A phenylalanine on a helix of the target, the hydrogenase maturation factor HypA from Deferribacterales, sat at the center of the site addressed by this 125-residue nanobody. Every structure and every effect on binding described here was a computational prediction, not a measurement.

Target sequence: MHEVGIAQNILDIAVESALNNKAEIINKIHVKIGRLAAVENDALLFAFDALKEGTIAANALLKIEDIPIKGRCTDCKHEDFYDEMFFSCKKCGSYKVELLTGEELNITEIEVD

Starting nanobody, numbered sequentially along the chain: DVQLVESGGGLVQPGGSLRLSCAASGRTISTYTMGWFRQAPGKAREFVVAITRSGSTFDAVSLEGRFTISRDNAKNTVYLQINSLRPEDTAVYYCASGLIEYDPDGYKSSTIDYWGQGTLVTVSS

Predicted starting complex, target first:
């Protein structure tokens, strides 16, 4: 399932980054996950906890910041938050809405010893 | 007191199928992520498959979809269906439960905090 693959990628990136900075232990990994990233947080967290054994992240916590969907209408410039992927501007009804946030899937911080 | 009790292990032939059960007490399984792990002799314990609170399932990519988790909330029981059994599937199979926590900064994190004692599956050669 794609959450397991994502968890493995996060782990690999974090371990590589920590080793490149000569760290020996990872304590926390902070990630941003947008609502449009199609990632179930519970699945990602569980998979990470299962995969981290035997690595320098074995005692690390994966911390998720949920990022909402924010859009800007290119016709009327109105910015708003949306609950779902297919939407139109809440002010003018235009379908020309540019996504500002909601597709994030990236590590933002790695805390090491 | 939380207890997870696995059952259903035994000797099976290659290519066969087996269904394992994990009866939970002290924790309502529908409100936790529940998973199956296995440990072959001389090897580290490895992740097999899990089911989230919402009912979504995810498995280890290397297992080629041969392992299916399901649950019966009325019986507070999680199941593992193992198909197309191979000798390398010989292992002790463990049920596990994950707790979702918020830390002081408001972030979500998870910990696998309860494990069963295991049930042995042996695939004949």

That phenylalanine, Phe46, was surrounded by the binder's Thr33 (CDR1), Phe37 and Phe47 (framework), Ala50 and Phe58 (CDR2), and Ile112 (CDR3). To one side, CDR2 made polar contacts with the target's Glu40 and Asp42. To the other, CDR3 lay along the target strand running from Leu61 to Asp66. Each variant was built on the current lead, initially this starting design, and compared with it.

Ser110Gly, in CDR3, was strongly favored by the calculation. The serine had packed against Leu45 on the target helix, whereas glycine only grazed Leu45, Asp49, Leu61 and Leu62, and the binder's Ile100 now reached Leu45. Removing a polar side chain from a tight, largely nonpolar spot probably let the loop settle more comfortably, perhaps helped by glycine's backbone freedom. This variant became the current lead.

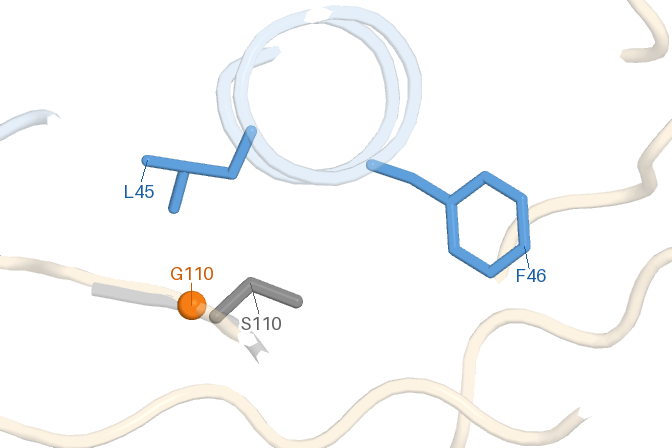
Ser110Gly beside the target's Leu45 and Phe46, with the old side chain in gray, the new one in orange and target residues in blue. In every panel, a dashed line is a polar contact in that particular model; some don't hold up in repeat predictions, and the text doesn't count them.

With Phe58His and Tyr107Phe, the modelled interface deteriorated sharply, and the binder could not be placed reliably. Phe58 had covered the target's Met1, Val4, Ala43, Phe46 and Ala47, a nonpolar patch that a polar histidine might suit poorly. Tyr107, in CDR3, had rested on the target's His30, Lys63, Ile64 and Glu65, and lost only its hydroxyl. Neither substitution could be blamed separately.

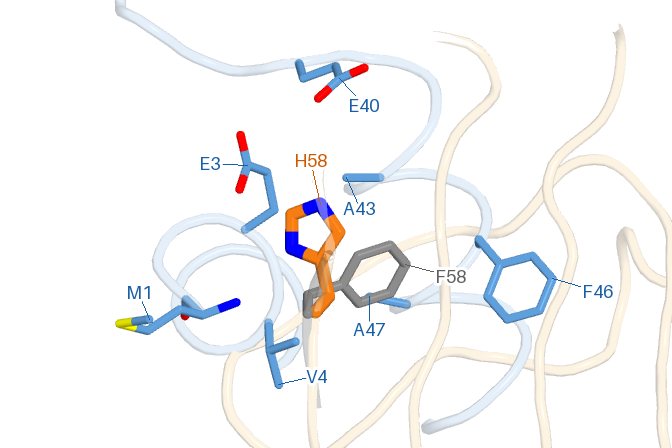
Phe58His laid onto the earlier design's pose, near the target's Val4, Ala43, Phe46 and Ala47.

Lys108Leu and Ser109Thr, neighbors in CDR3, together scored above the current lead and were carried forward. Leucine gave up the lysine's salt bridge to the target's Asp66 but packed against Asn41 and Leu45, and the backbone hydrogen bond to Ile64 survived. Position 109 traded contact with the target's Leu61 for Lys63. Nonpolar packing may have been worth more than the ion pair, and threonine's preference for extended backbones could also have contributed.

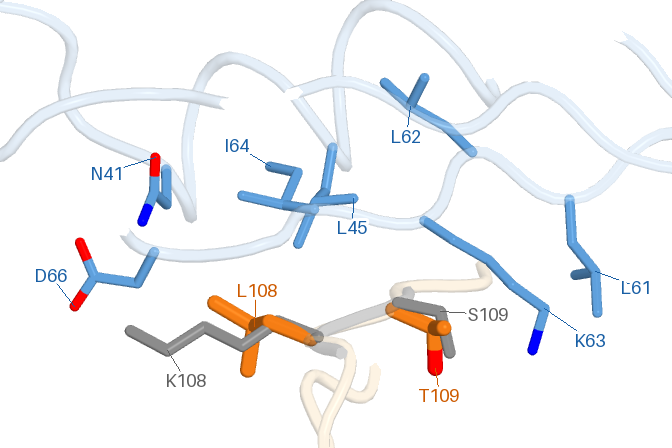
Lys108Leu and Ser109Thr among the target's Asn41, Leu45, Leu61, Lys63, Ile64 and Asp66.

The pair Ser56Arg and Ile112Val was inferior by the score. In CDR2, arginine replaced a hydrogen bond to the target's Glu40 with salt bridges to Glu3 and Glu40, and the binder's Thr109 gained a hydrogen bond to the backbone of target Leu62. Valine, one carbon shorter than isoleucine, kept the target's Phe46 and Asp49 but no longer reached its Ala50. The added ion pairs apparently did not offset the lost packing or the cost of ordering a long side chain.

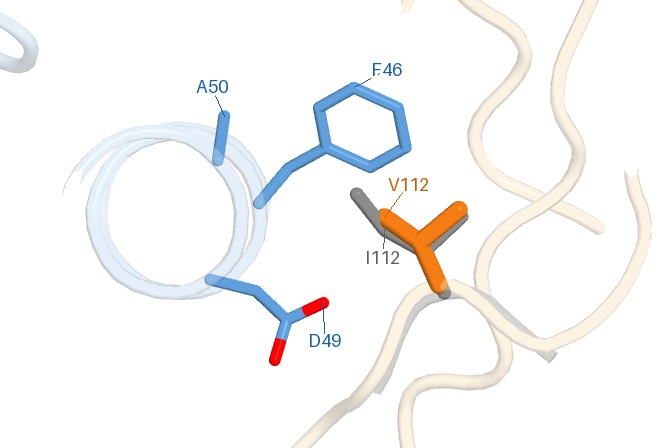
Ile112Val against the target's Phe46, Asp49 and Ala50.

The calculation heavily disfavored Arg53Pro, Phe58Tyr and Gly110Ala, and gave no dependable arrangement of the complex. Proline removed the arginine that had paired with the target's Asp42 and would have constrained CDR2. Tyrosine brought a hydroxyl to the nonpolar patch around the target's Val4, and alanine put a side chain back near Leu45. Any of the three might have been responsible.

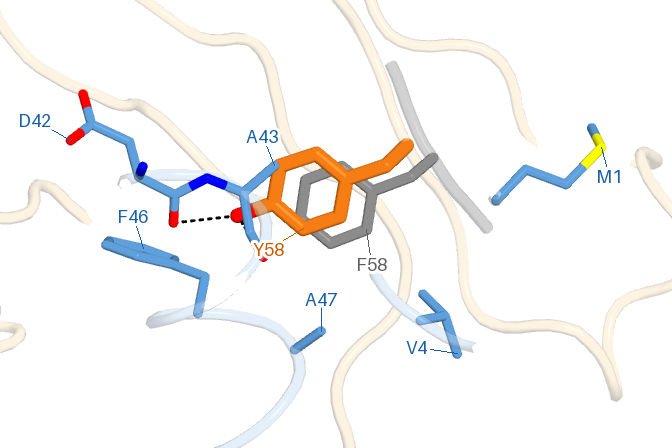
Phe58Tyr near the target's Val4, Ala43, Phe46 and Ala47.

A variant carrying Thr52Lys, Ser56Lys and Thr109Ile scored below the current lead. Lys52 formed a salt bridge to the target's Asp42, but Arg53 lost its own, and Lys56 found no stable partner. The hydrogen bonds from binder positions 52, 54 and 56 to the target's Glu40 all disappeared, while Ile109 added packing on Leu61. This acidic edge seemed better served by short, well-placed hydroxyls than by extra positive charge.

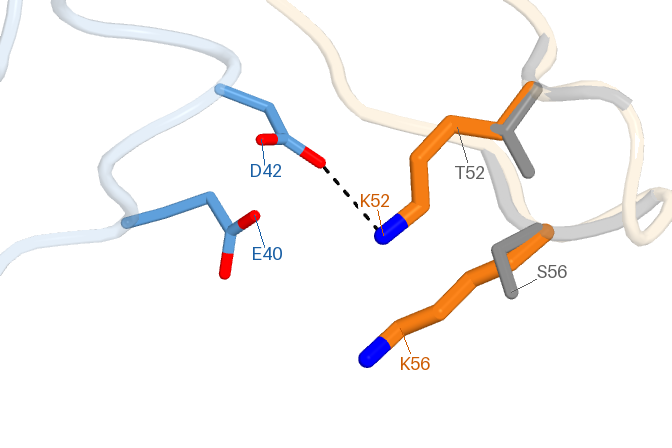
Thr52Lys and Ser56Lys near the target's Glu40 and Asp42, with the old binder laid onto the new pose.

Leu108Arg combined with Ile112Phe was far inferior by the score. Arginine lost contact with the target's Asn41, and its backbone hydrogen bond moved from Ile64 to Leu62, suggesting that CDR3 had slipped along the strand. Phe112 touched the target's Phe46 but lost Asp49 and Ala50. The binder's Phe37, Phe47 and Ala50 all came away from Phe46, although Ile100 gained it. One or both larger side chains had probably pushed the binder out of its seat.

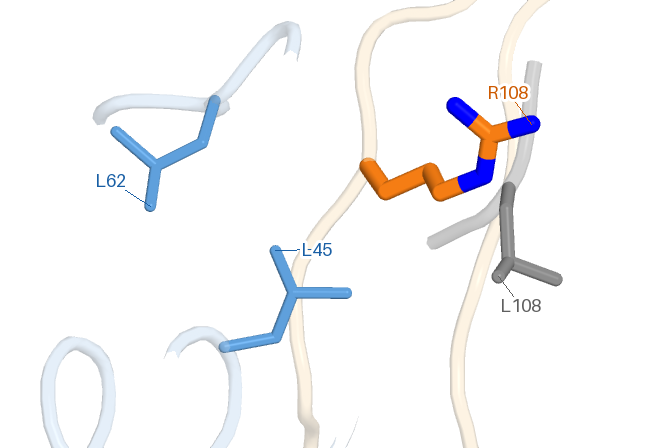
Leu108Arg beside the target's Leu45 and Leu62, with the old binder laid onto the new pose.

Leu108Glu, tested alone, made the modelled interface deteriorate. Glutamate kept the Leu45 packing and the backbone bond to Ile64, and even hydrogen-bonded to the target's Asn41. It also placed a negative charge close to the target's Asp42 and Asp66, and that repulsion likely outweighed the new bond.

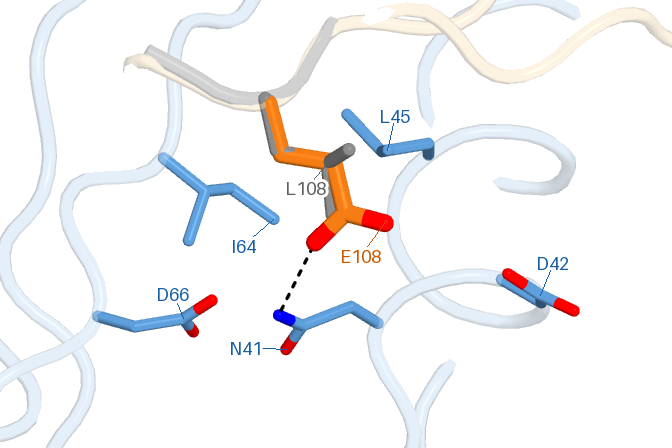
Leu108Glu among the target's Asn41, Asp42, Leu45, Ile64 and Asp66.

Met34Phe in CDR1 and Thr111Ser in CDR3 left the score essentially unchanged, and were not retained. Position 34 only brushed the target's Phe46 with either side chain. Position 111 stayed in faint contact with Asp49 and lost an equally faint one with Leu61. Such marginal positions seemed to have little influence, and the appearance of Thr109's hydrogen bond to target Leu62 brought no net gain.

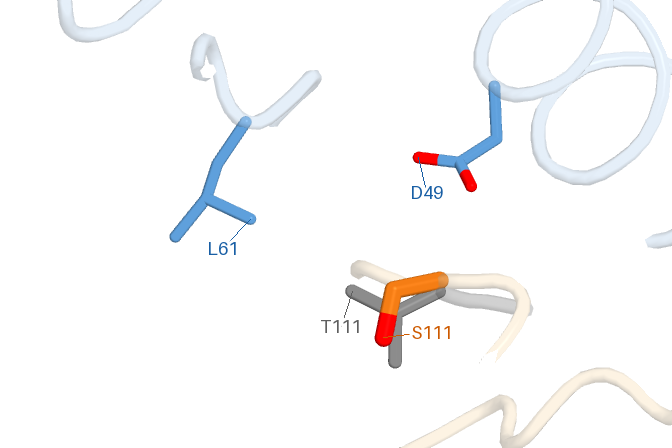
Thr111Ser near the target's Asp49 and Leu61.

Thr33Ala, Gly98Asp and Leu108Lys together fell far below the current lead in score. Ala33 still packed on the target's Phe46. Asp98, in CDR3, did too, but brought its carboxylate near the target's Asp49, and the binder's Ile112 lost contact with target Ala50. Lys108 exchanged packing on Asn41 for a salt bridge to Asp42. A repelled charge beside the hydrophobic center was a plausible cause, though it was not tested alone.

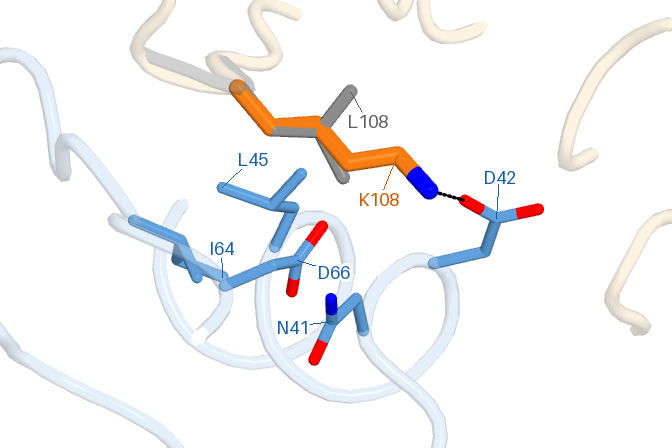
Leu108Lys among the target's Asn41, Asp42, Leu45, Ile64 and Asp66.

Thr33Val, Ala50Ser and Tyr107Trp were strongly disfavored by the calculation. The contacts did little to explain this: binder positions 33 and 50 still met the target's Phe46, Val33 added Asp42, and tryptophan touched the same strand residues as tyrosine. Burying a serine hydroxyl against Phe46, or fitting in the larger ring, may have been costly.

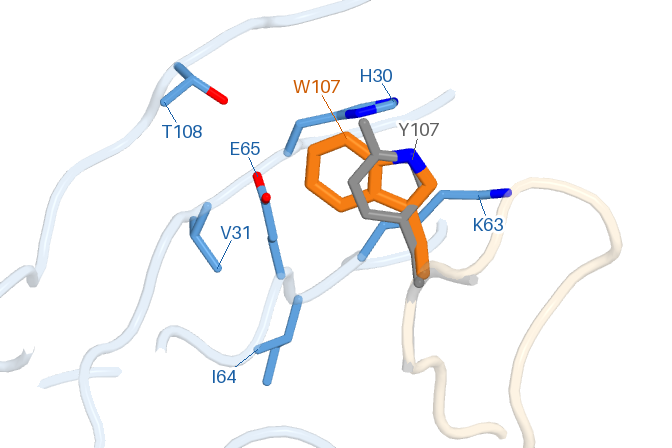
Tyr107Trp over the target's His30, Lys63, Ile64 and Glu65.

The variant with Arg53Lys, Ser54Ala and Ile100Met scored about level with the current lead, which stayed in place. Lys53 replaced the salt bridge to the target's Asp42 with packing and a backbone hydrogen bond, and Ala54 gave up the hydrogen bond to Glu40. Met100 extended to the target's Asn41, while the binder's Leu108 lost Leu45. Thr33 and Thr109 gained hydrogen bonds to the target's Asp42 and Leu62, respectively, so gains and losses may have cancelled.

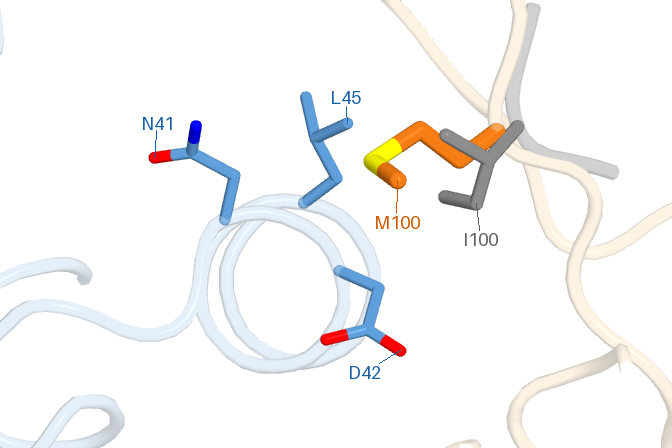
Ile100Met beside the target's Asn41, Asp42 and Leu45.

Thr52Glu with Phe58Leu caused a severe deterioration of the modelled interface, leaving no trustworthy placement. Thr52 had nestled against the target's Glu40, Asp42 and Ala43, where another carboxylate would probably be repelled. Leucine, though nonpolar, lacked the broad face that Phe58 had presented to the target's Val4, Ala43, Phe46 and Ala47.

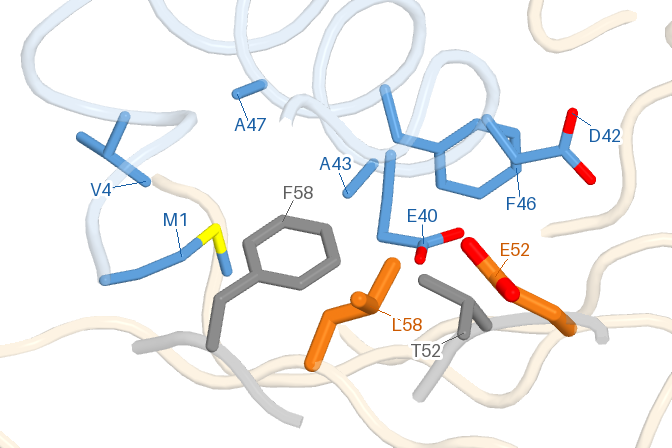
Phe58Leu and Thr52Glu near the target's Val4, Glu40, Asp42, Ala43 and Phe46.

Tyr107Val and Gly110Lys scored far below the current lead, and the position of the binder became uncertain. Valine may have been too short to cover the target strand from Lys63 to Glu65. Lysine put a long, charged chain into the apparently narrow space by the target's Leu45 and Leu62, which could have been enough on its own.

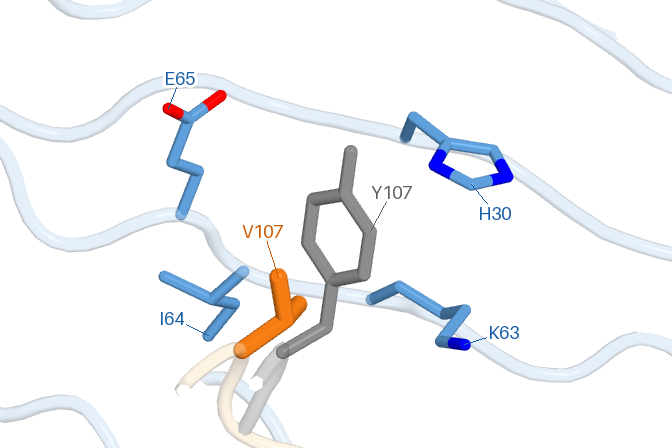
Tyr107Val near the target's His30, Lys63, Ile64 and Glu65.

The calculation disfavored the CDR2 combination Thr52Ser, Arg53Lys and Phe58Met. Ser52 kept only a slight contact with the target's Asp42, Lys53 held no lasting one, and positions 52 and 54 lost their hydrogen bonds to Glu40. Met58 lay on the target's Glu40 and Ala43 but left Val4, Phe46 and Ala47, and the binder's Ala50 also lost Phe46. New contacts elsewhere, including binder Phe47 on target Val4, suggested a shifted and poorer fit.

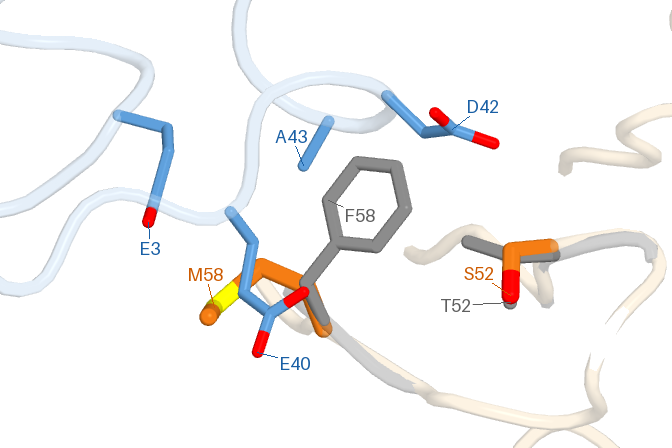
Phe58Met and Thr52Ser near the target's Glu40, Asp42 and Ala43, with the old binder laid onto the new pose.

The CDR3 set Leu99Tyr, Tyr107Leu and Leu108Ile was superior by the score and became the current lead. Position 99 had no sustained target contact before or after. Leu107 let go of the target's His30 but kept Lys63, Ile64 and Glu65, and Ile108 lost Leu45 but kept Asn41 and the backbone bond to Ile64. Elsewhere, Ile100 reached the target's Asn41, Arg53 added a backbone hydrogen bond to Asp42, and Thr109 bonded to the backbone of Leu62. The loop may have seated better, but no single substitution could be credited.

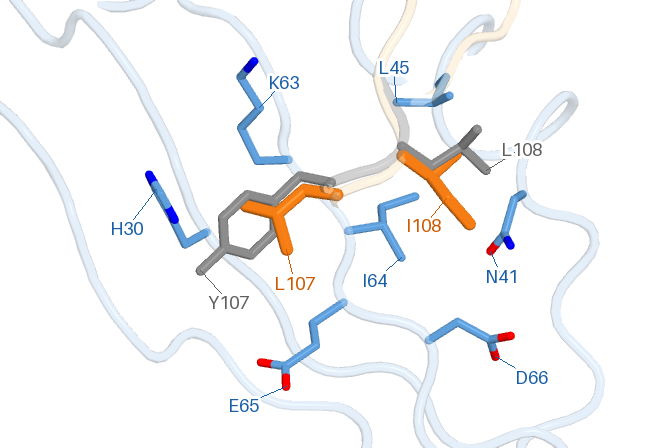
Leu108Ile and Tyr107Leu near the target's His30, Asn41, Leu45, Lys63, Ile64 and Glu65.

This variant was the best overall, scoring far above the starting design with a confidently predicted interface. It differed from the start only in CDR3, by Leu99Tyr, Tyr107Leu, Lys108Ile, Ser109Thr and Ser110Gly.

Final sequence: DVQLVESGGGLVQPGGSLRLSCAASGRTISTYTMGWFRQAPGKAREFVVAITRSGSTFDAVSLEGRFTISRDNAKNTVYLQINSLRPEDTAVYYCASGYIEYDPDGLITGTIDYWGQGTLVTVSS

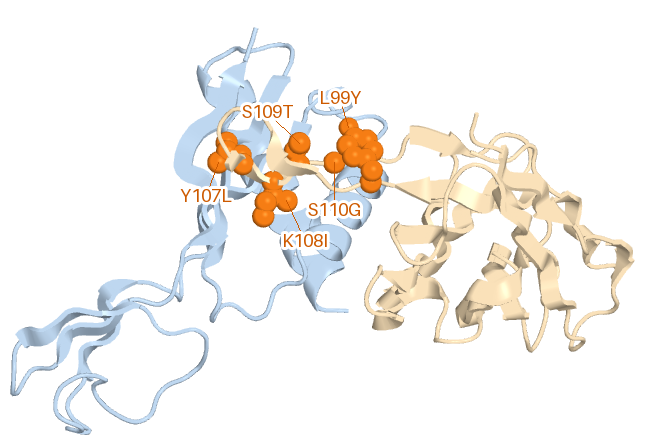
The whole final complex, with the target in pale blue, the binder in pale orange and the side chains that differ from the start as orange spheres.

The predictions favored a snug, mostly nonpolar enclosure of the target's Phe46, made from the binder's Thr33, Phe37, Phe47, Ala50, Phe58 and Ile112. Every variant that replaced Phe58 or Ile112 scored lower, though each carried other substitutions too. Along the target strand, they favored leucine or tyrosine at binder position 107, leucine or isoleucine at 108 with its backbone bonded to Ile64, and threonine at 109. Glycine at 110 was the one gain traced to a single substitution. Facing the target's Glu40 and Asp42, the preferred arrangement was short hydroxyl side chains at 52, 54 and 56 with arginine at 53, although a variant altering 53 and 54 held level.

The calculations argued against acidic side chains near the target's Glu40, Asp42, Asp49 and Asp66, against any side chain at binder position 110, and against extra bulk or polarity around Phe46. Adding lysine or arginine never improved a variant, even when new salt bridges formed, so close packing and backbone pairing appeared the better route to predicted affinity.